# Reading a minibinder's interface with a TIR domain

The starting design was a 67-residue minibinder that laid its second and third helices against a Toll/interleukin-1 receptor (TIR) domain-containing protein from Actinomadura.

Target sequence: MGVRQEVNGNGHLFFVSYSHSPTGGSWSYDADQNVRDFFELLSYNLSQLVPRTVGAEDPGFMDGLLNPGGEWTNELLQAIGTCQVFVALINPPYVTSEWCGMEWYAFARRQVRLQSGEDTANRTAFMPVIWAPWQRTEELPKAIRDVQRFNPDNLPQDILGHYRHDGLLGLYQTGRRDAYGAVVWRLAQKIALFLDSHVVEPRVLKREDLRDAFQEAP

Starting binder: MSAQEIFAKGAELMRQAIESGDREAATALGNFLFDMLDVIEAEGSDSEERRALIAEYEELEAELDSR

The two are predicted to dock like this:
Amino acid sequence: MGVRQEVNGNGHLFFVSYSHSPTGGSWSYDADQNVRDFFELLSYNLSQLVPRTVGAEDPGFMDGLLNPGGEWTNELLQAIGTCQVFVALINPPYVTSEWCGMEWYAFARRQVRLQSGEDTANRTAFMPVIWAPWQRTEELPKAIRDVQRFNPDNLPQDILGHYRHDGLLGLYQTGRRDAYGAVVWRLAQKIALFLDSHVVEPRVLKREDLRDAFQEAP
Amino acid sequence: MSAQEIFAKGAELMRQAIESGDREAATALGNFLFDMLDVIEAEGSDSEERRALIAEYEELEAELDSR
């Protein structure tokens, strides 16, 4: 009897925010390859969980490779201003990135509503994922500390423990491929559940309105 | 005060914050408990007490998410 509501319009279901690796990996790893693999898996999972209308955008948006001199494009500003869920890949470089702080700021200006129309002023559409271990929790910016972290549910406690300890990237790098897949599946399910009952109102900011959310006072 | 005692106090406070509708406080406490679990899991072996702490945390997070 329940009817899953579709997200109408041209916006993506999710936006992936992550700290780019401008120098490349010392272990011959292409910059951002693991982020792209995550993005593709999450996009696929959501395509299986959320009905899409003809002509809809791909499920996700991931900013392409940004050179250190990259620019804020209208496409990027539009994606942040119209996507429904902001997936942040938290690791030590992320929390000090001005670029990521500006993406966070832009999304934080969006209003979340129930699809019934009622405001949910305390509800957010941020999904901070532990990407890699962060050992200085007292150093997290207030903007990040104020948001509920993604915690997968309905998984064995040892998988959850490995996720908390190693982060999602760490699961992949330590060969825990089944745990990695399970966590990404639970993330997709949580996004689908949120979309089933919530809408994030469009609000596209201009570049000059952006601030670094990670440098704001506590 | 032991890590388990600190966790139990934090969980009590998180439950109170959820019941009072203070989402900001509940979120901060949930993130604190998340970090405490990582410390507890790193320090100890699997035990009934540790499993109970994890289960309590998961219940609190699910309750917060439902609000």
């Amino acid at each position: 009897m329940g009817v899953r509501q579709e997200v109408n319009g041209n916006g993506h279901l999710f936006f992936v925010s992550y700290s780019h690796s401008p120098t490349g990996g010392s272990w011959s790893y292409d910059a951002d390859q693991n982020v792209r693999d995550f993005f593709e898996l999450l996009s696929y999972n959501l395509s299986q969980l959320v009905p899409r209308t003809v002509g809809a955008e791909d499920p996700g948006f991931m900013d392409g490779l940004l050179n250190p001199g990259g620019e804020w494009t209208n496409e990027l500003l539009q994606a942040i201003g119209t996507c429904q869920v902001f997936v942040a890949l938290i690791n030590p470089p992320y929390v000090t990135s001005e670029w990521c702080g500006m993406e966070w700021y832009a999304f934080a200006r969006r209003q979340v509503r129930l699809q019934s129309g009622e405001d949910t002023a305390n509800r957010t559409a941020f999904m901070p994922v532990i990407w890699a271990p962060w050992q200085r929790t007292e150093e997290l910016p207030k903007a990040i500390r104020d948001v509920q972290r993604f915690n997968p549910d309905n998984l064995p406690q040892d998988i959850l423990g490995h996720y908390r300890h190693d982060g999602l990237l760490g699961l992949y790098q330590t060969g825990r491929r089944d745990a990695y897949g399970a966590v990404v599946w639970r993330l997709a399910q949580k996004i689908a559940l949120f979309l089933d009952s919530h809408v994030v109102e469009p609000r596209v900011l201009k570049r000059e309105d952006l601030r670094d959310a990670f440098q704001e006072a506590p | 005060m032991s890590a388990q005692e600190i966790f139990a106090k934090g969980a009590e406070l998180m439950r109170q914050a959820i019941e009072s509708g203070d989402r900001e406080a509940a979120t901060a406490l949930g993130n604190f408990l998340f970090d405490m679990l990582d410390v507890i899991e790193a320090e100890g072996s699997d035990s009934e007490e540790r499993r109970a702490l994890i289960a309590e945390y998961e219940e609190l997070e699910a309750e917060l998410d439902s609000r």

On the binder's helix 2, Asn31 hydrogen-bonded to the backbone of target Arg145, Val147 and Arg149, while Phe34 nestled among target Ile130, Arg149, Tyr163 and Arg164. Helix 3 ran past the target's Gln148, Asn151 and Gln157.

All structures, and the effect of every change, were computed rather than measured. Each variant was compared with its parent sequence, the best design up to that point.

## Leucines against target Gln148 and Arg164

Asparagine in place of the binder's Leu64 was predicted to make it less potent at binding than the parent sequence. This helix 3 position traded packing against target Gln148 for a hydrogen bond, and binder Arg51 lost touch with target Gln157. The new bond apparently did not repay the lost contacts.

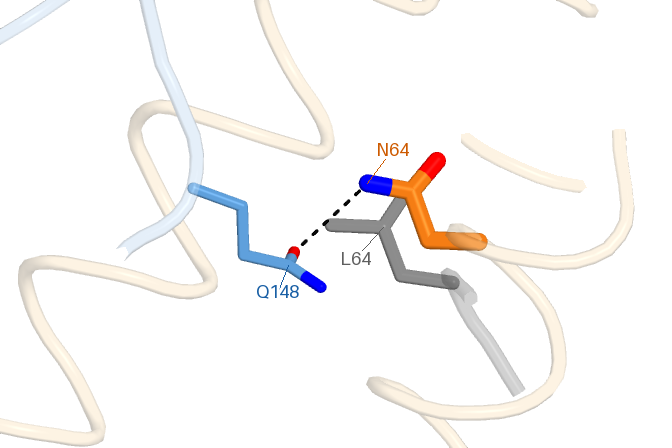
Asparagine (orange) in place of Leu64 (gray), with target Gln148 (blue). In every panel, a dashed line is a polar contact in that particular model; a bond that most other predictions lack is treated as absent in the text.

The variant with aspartate in place of Leu37 was expected to lose a great deal of affinity. Leucine had rested against target Arg164 from helix 2, and the variant could not be placed reliably. Although an acid can pair with arginine, aspartate probably offered too little reach and nonpolar surface to replace leucine.

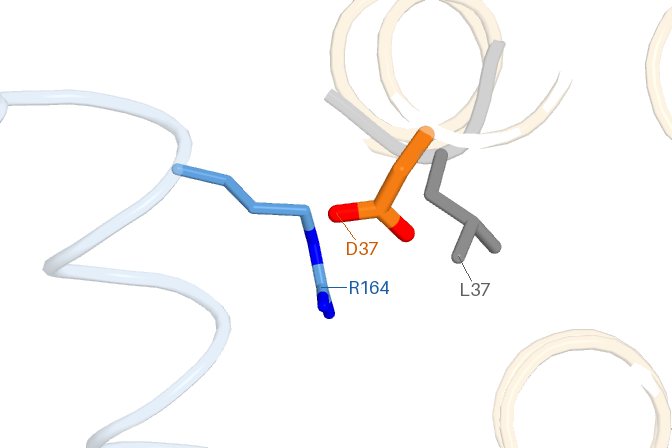
Aspartate in place of Leu37, overlaid on the parent's pose beside target Arg164.

## Around target Val147 and Gln148

With valine in place of Thr27 and aspartate in place of Glu61, the binder's predicted affinity rose. Valine, similar to threonine in shape but nonpolar, still lay against target Val147 and Gln148 and also touched Asp146. On helix 3, Asp61 kept hydrogen bonding to target Gln148 and added a salt bridge to Lys190. Either change could have been responsible, and both entered the parent sequence.

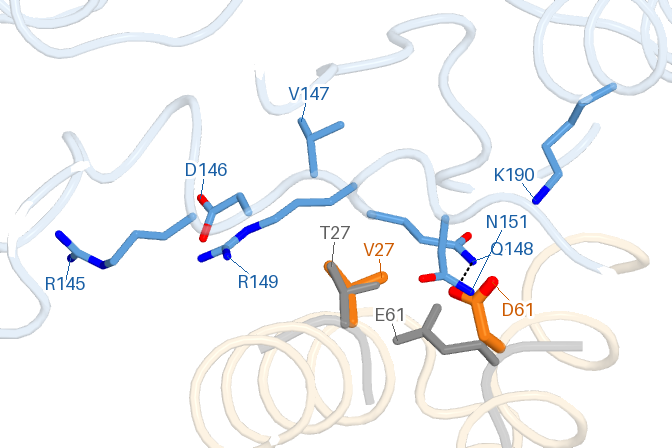
Valine in place of Thr27 and aspartate in place of Glu61, with target Asp146, Val147, Gln148 and Lys190.

Carrying serine in place of Arg23 and threonine back in place of Val27, the binder was impaired in modelled binding. Ser23 replaced a like-charge encounter with target Arg123 with a hydrogen bond, but gave up packing against Asn122. Threonine touched the same residues as valine, while binder Asp65 lost its contacts with target Arg123 and Lys190. Relieving a repulsion seemingly did not cover the combined costs.

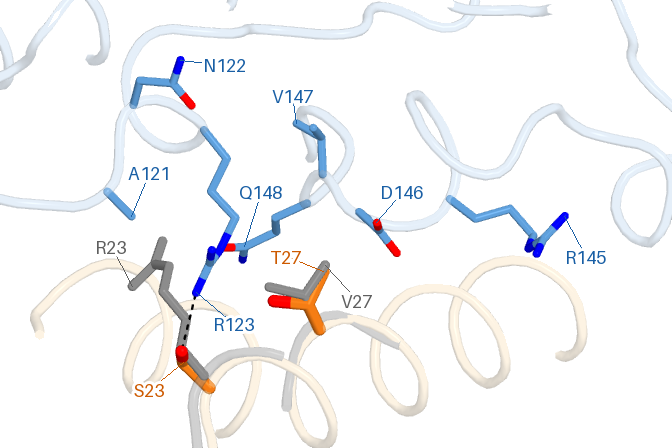
Serine in place of Arg23 and threonine in place of Val27, with target Asn122, Arg123 and Asp146 to Gln148.

In predicted binding, phenylalanine in place of Val27 made the binder far inferior to the parent sequence. No dependable binding arrangement emerged. The ring was probably too bulky for the spot valine had filled against target Asp146, Val147 and Gln148.

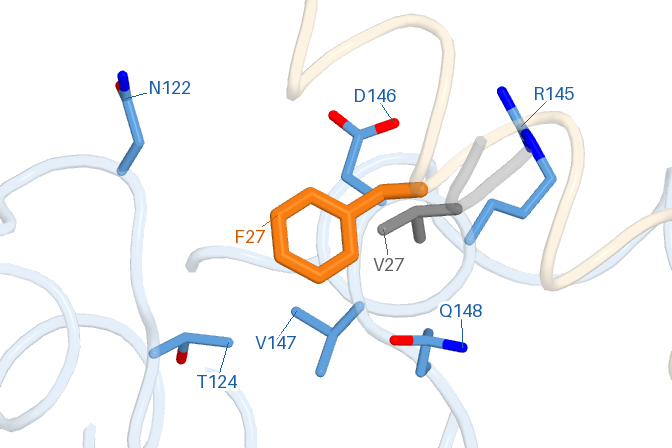
Phenylalanine in place of Val27, with target Asn122, Thr124 and Arg145 to Gln148.

Against the same parent, lysine in place of Val27 was predicted to leave a much poorer binder. Target Asp146 offered an opposite charge nearby, yet the binder's placement became uncertain. Together with phenylalanine, this suggested a site suited to compact side chains.

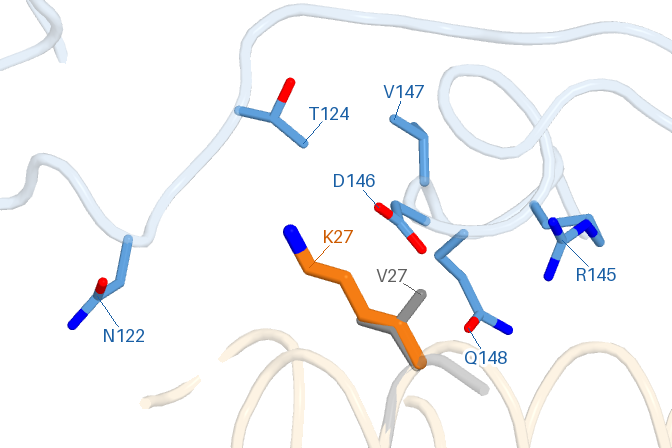
Lysine in place of Val27, with target Asn122, Thr124 and Arg145 to Gln148.

## Along the target's Val147 to Asn154 loop

Aspartate in place of Glu58, with lysine in place of Leu64, was computed to render the binder far less potent at binding. Glu58 had hydrogen-bonded to target Asn151 and leaned on Leu160, while Leu64 had covered target Gln148. Shortening one and charging the other may have disrupted these contacts, but there was no trustworthy structure to check.

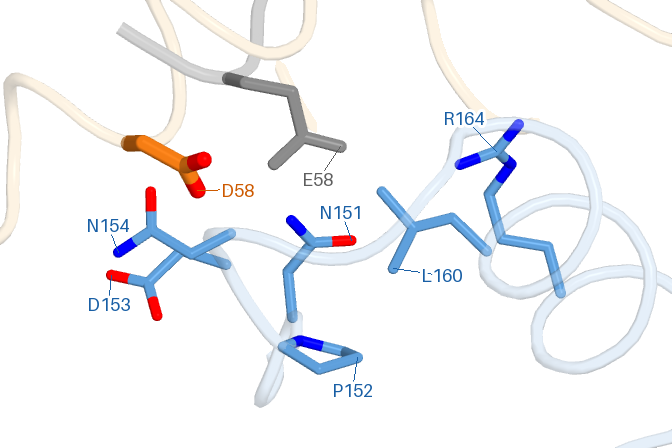
Aspartate in place of Glu58, overlaid on the parent's pose near target Asn151, Asp153 and Leu160.

The variant with phenylalanine in place of Asn31 and histidine in place of Asp38 was expected to lose affinity sharply. It found no convincing seat on the target. Asp38 had only grazed target Arg136, Arg164 and His165, whereas Asn31 had bonded to the backbone of target Arg145 and Val147. A phenyl ring cannot make those hydrogen bonds, which offered a plausible explanation, though histidine may also have contributed.

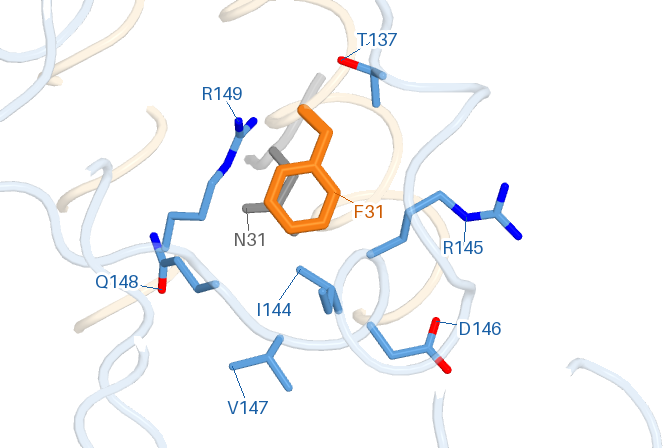
Phenylalanine in place of Asn31, with target Thr137 and Ile144 to Arg149.

## Helix 2 beside target Arg164

When threonine was put in place of Asp38, predicted affinity rose. Where aspartate had merely brushed the target, threonine packed against its Arg164. Threonine's methyl group may have suited the arginine's hydrocarbon stem better than a loosely engaged charge did. The change was carried forward.

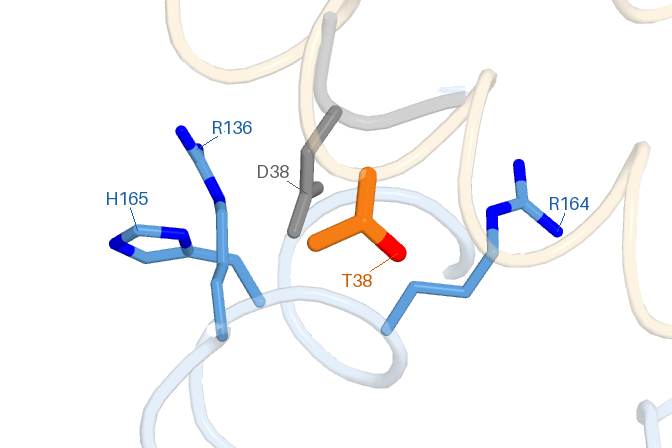
Threonine in place of Asp38, with target Arg136, Arg164 and His165.

Carrying arginine in place of both Glu41 and Asp65, the binder was impaired in predicted binding relative to its new parent. Glu41 had formed a salt bridge with target Arg164, and Asp65 with target Arg123 and Lys190. Arg41 instead touched target Gly161, while Arg65 bonded to the backbone of target Phe126, Gln148 and Arg149. These contacts apparently could not replace the charge pairs.

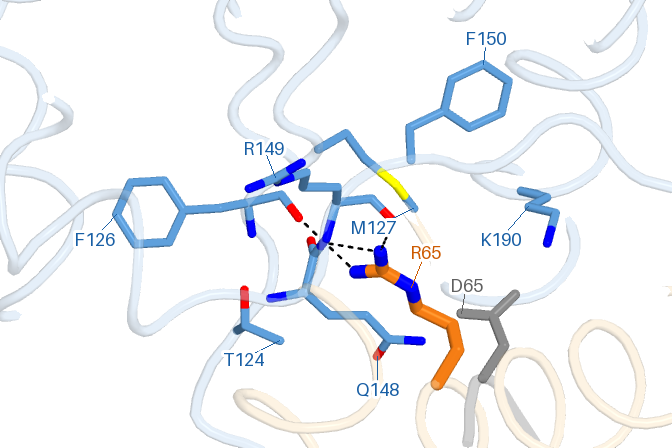
Arginine in place of Asp65, with target Phe126, Met127, Gln148, Arg149 and Lys190.

Glutamine in place of Glu41, with lysine in place of Ala42, made the binder inferior to the parent sequence in modelled binding. Gln41 reduced the salt bridge with target Arg164 to a hydrogen bond. Ala42 had lacked a steady partner, and lysine only skimmed target His165. This again hinted that the acid at position 41 mattered, without isolating it.

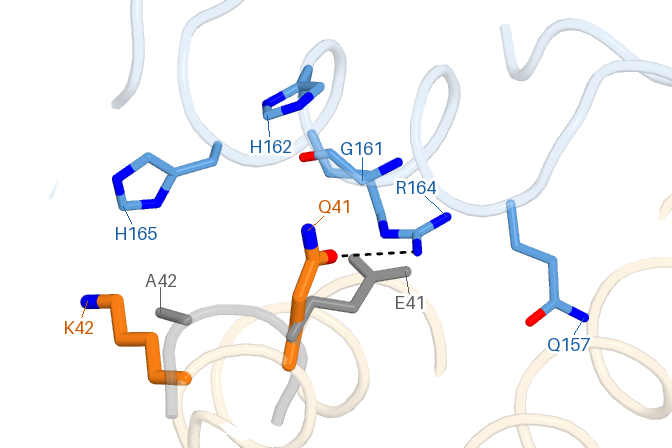
Glutamine in place of Glu41 and lysine in place of Ala42, with target Gly161, Arg164 and His165.

## Helix 3 beside target Gln157 and Asn151

Lysine in place of Arg51 and arginine in place of Ile54 were predicted to leave a poorer binder than the parent. Position 51 lost its backbone hydrogen bond with target Gln157. Arg54 lay against that glutamine as isoleucine had, but brought a positive charge close to target Arg164, a likely source of repulsion.

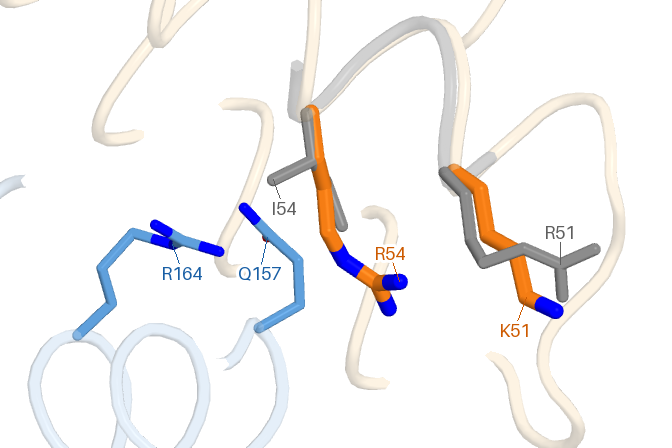
Lysine in place of Arg51 and arginine in place of Ile54, with target Gln157 and Arg164.

Glutamate in place of both Leu37 and Arg51 was computed to make binding less potent. Position 51 retained its backbone bond with target Gln157. Glu37 preserved the packing against target Arg164 and added a salt bridge, but binder Glu41 lost its own, suggesting that the acids competed for one partner. Binder Glu58 also let go of target Asn151 and Leu160.

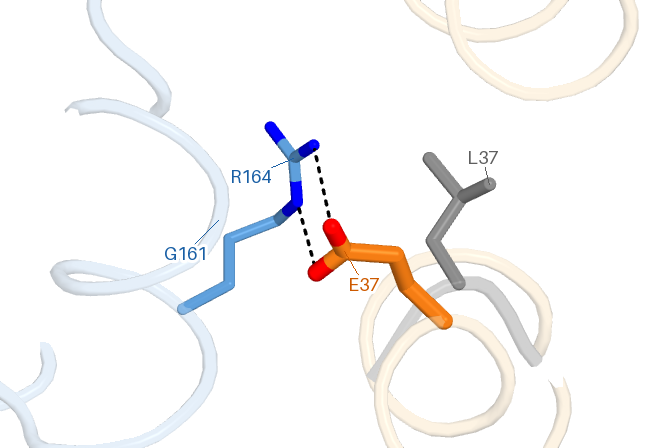
Glutamate in place of Leu37, with target Gly161 and Arg164.

In terms of predicted binding, methionine in place of Arg50 and glutamine in place of Tyr57 made the binder superior to its parent. Arg50 had made no lasting contact, whereas the flexible, nonpolar methionine settled against target Gln157. Tyr57 had hardly reached target Asn151, but glutamine's amide hydrogen-bonded to it as binder Glu58 gave up that role. Binder Phe34 also shifted its packing from target Arg149 to Asn151 and Tyr163. Both changes were kept, their separate contributions unknown.

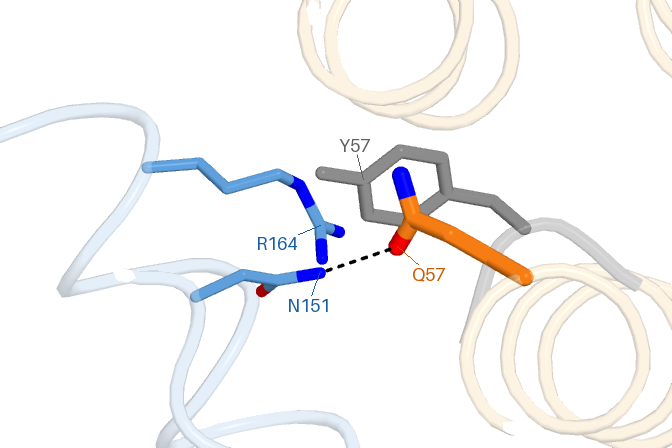
Glutamine in place of Tyr57, with target Asn151 and Arg164.

## The target backbone from Arg145 to Arg149

Against this parent sequence, lysine in place of Asn31 was predicted to leave a far poorer binder. Asparagine had hydrogen-bonded to the backbone of target Arg145, Val147 and Arg149, and the variant yielded no reliable complex. A short amide both donates and accepts hydrogen bonds, so the longer, donor-only lysine probably could not reproduce that network.

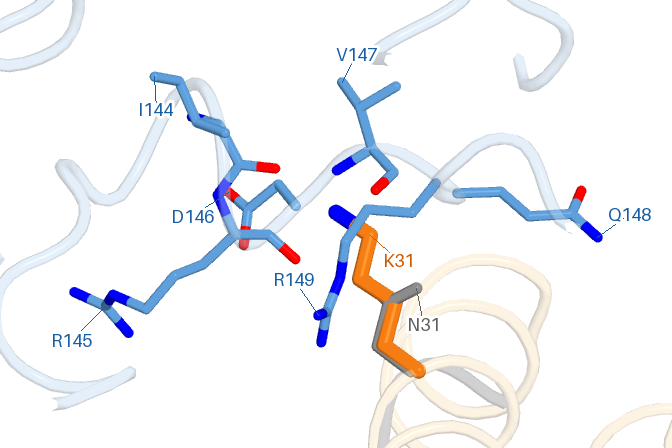
Lysine in place of Asn31, overlaid on the parent's pose beside target Ile144 to Arg149.

## The whole interface

The best design overall carried Val27, Thr38, Met50, Gln57 and Asp61. It was predicted to bind far better than the starting design, with a confidently modelled interface.

Final binder: MSAQEIFAKGAELMRQAIESGDREAAVALGNFLFDMLTVIEAEGSDSEEMRALIAEQEELDAELDSR

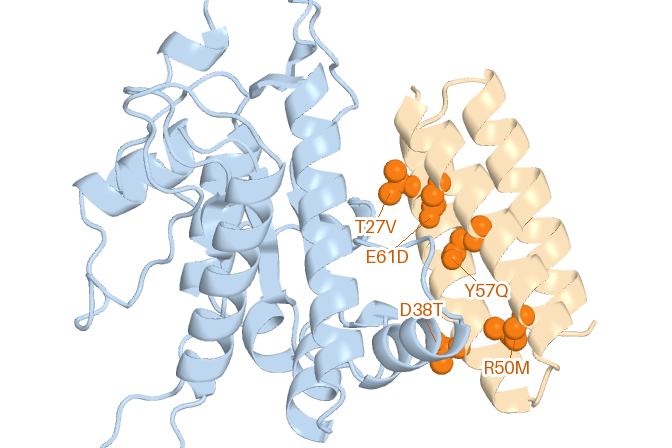
The final complex, with the target pale blue, the binder pale orange and side chains that differ from the start as orange spheres.

On the binder's helix 2, the predictions favored a compact valine at 27 and an asparagine at 31 to engage the target's backbone. Phe34 supplied aromatic packing and Asp35 paired with target Arg149, though neither was varied. Around target Arg164, they favored leucine at 37, threonine over aspartate at 38, and an acid at 41.

On helix 3, the favored design offered nonpolar Met50 and Ile54 to target Gln157, polar Gln57 and Asp61 to target Asn151, and acidic Asp65 to target Lys190, while keeping Leu64. Most of these preferences came from paired changes and were therefore less certain.

The predictions argued most clearly against bulky or long side chains at binder position 27, lysine at 31 and aspartate at 37. More tentatively, they disfavored adding positive charges near the target's Arg164 and Lys190.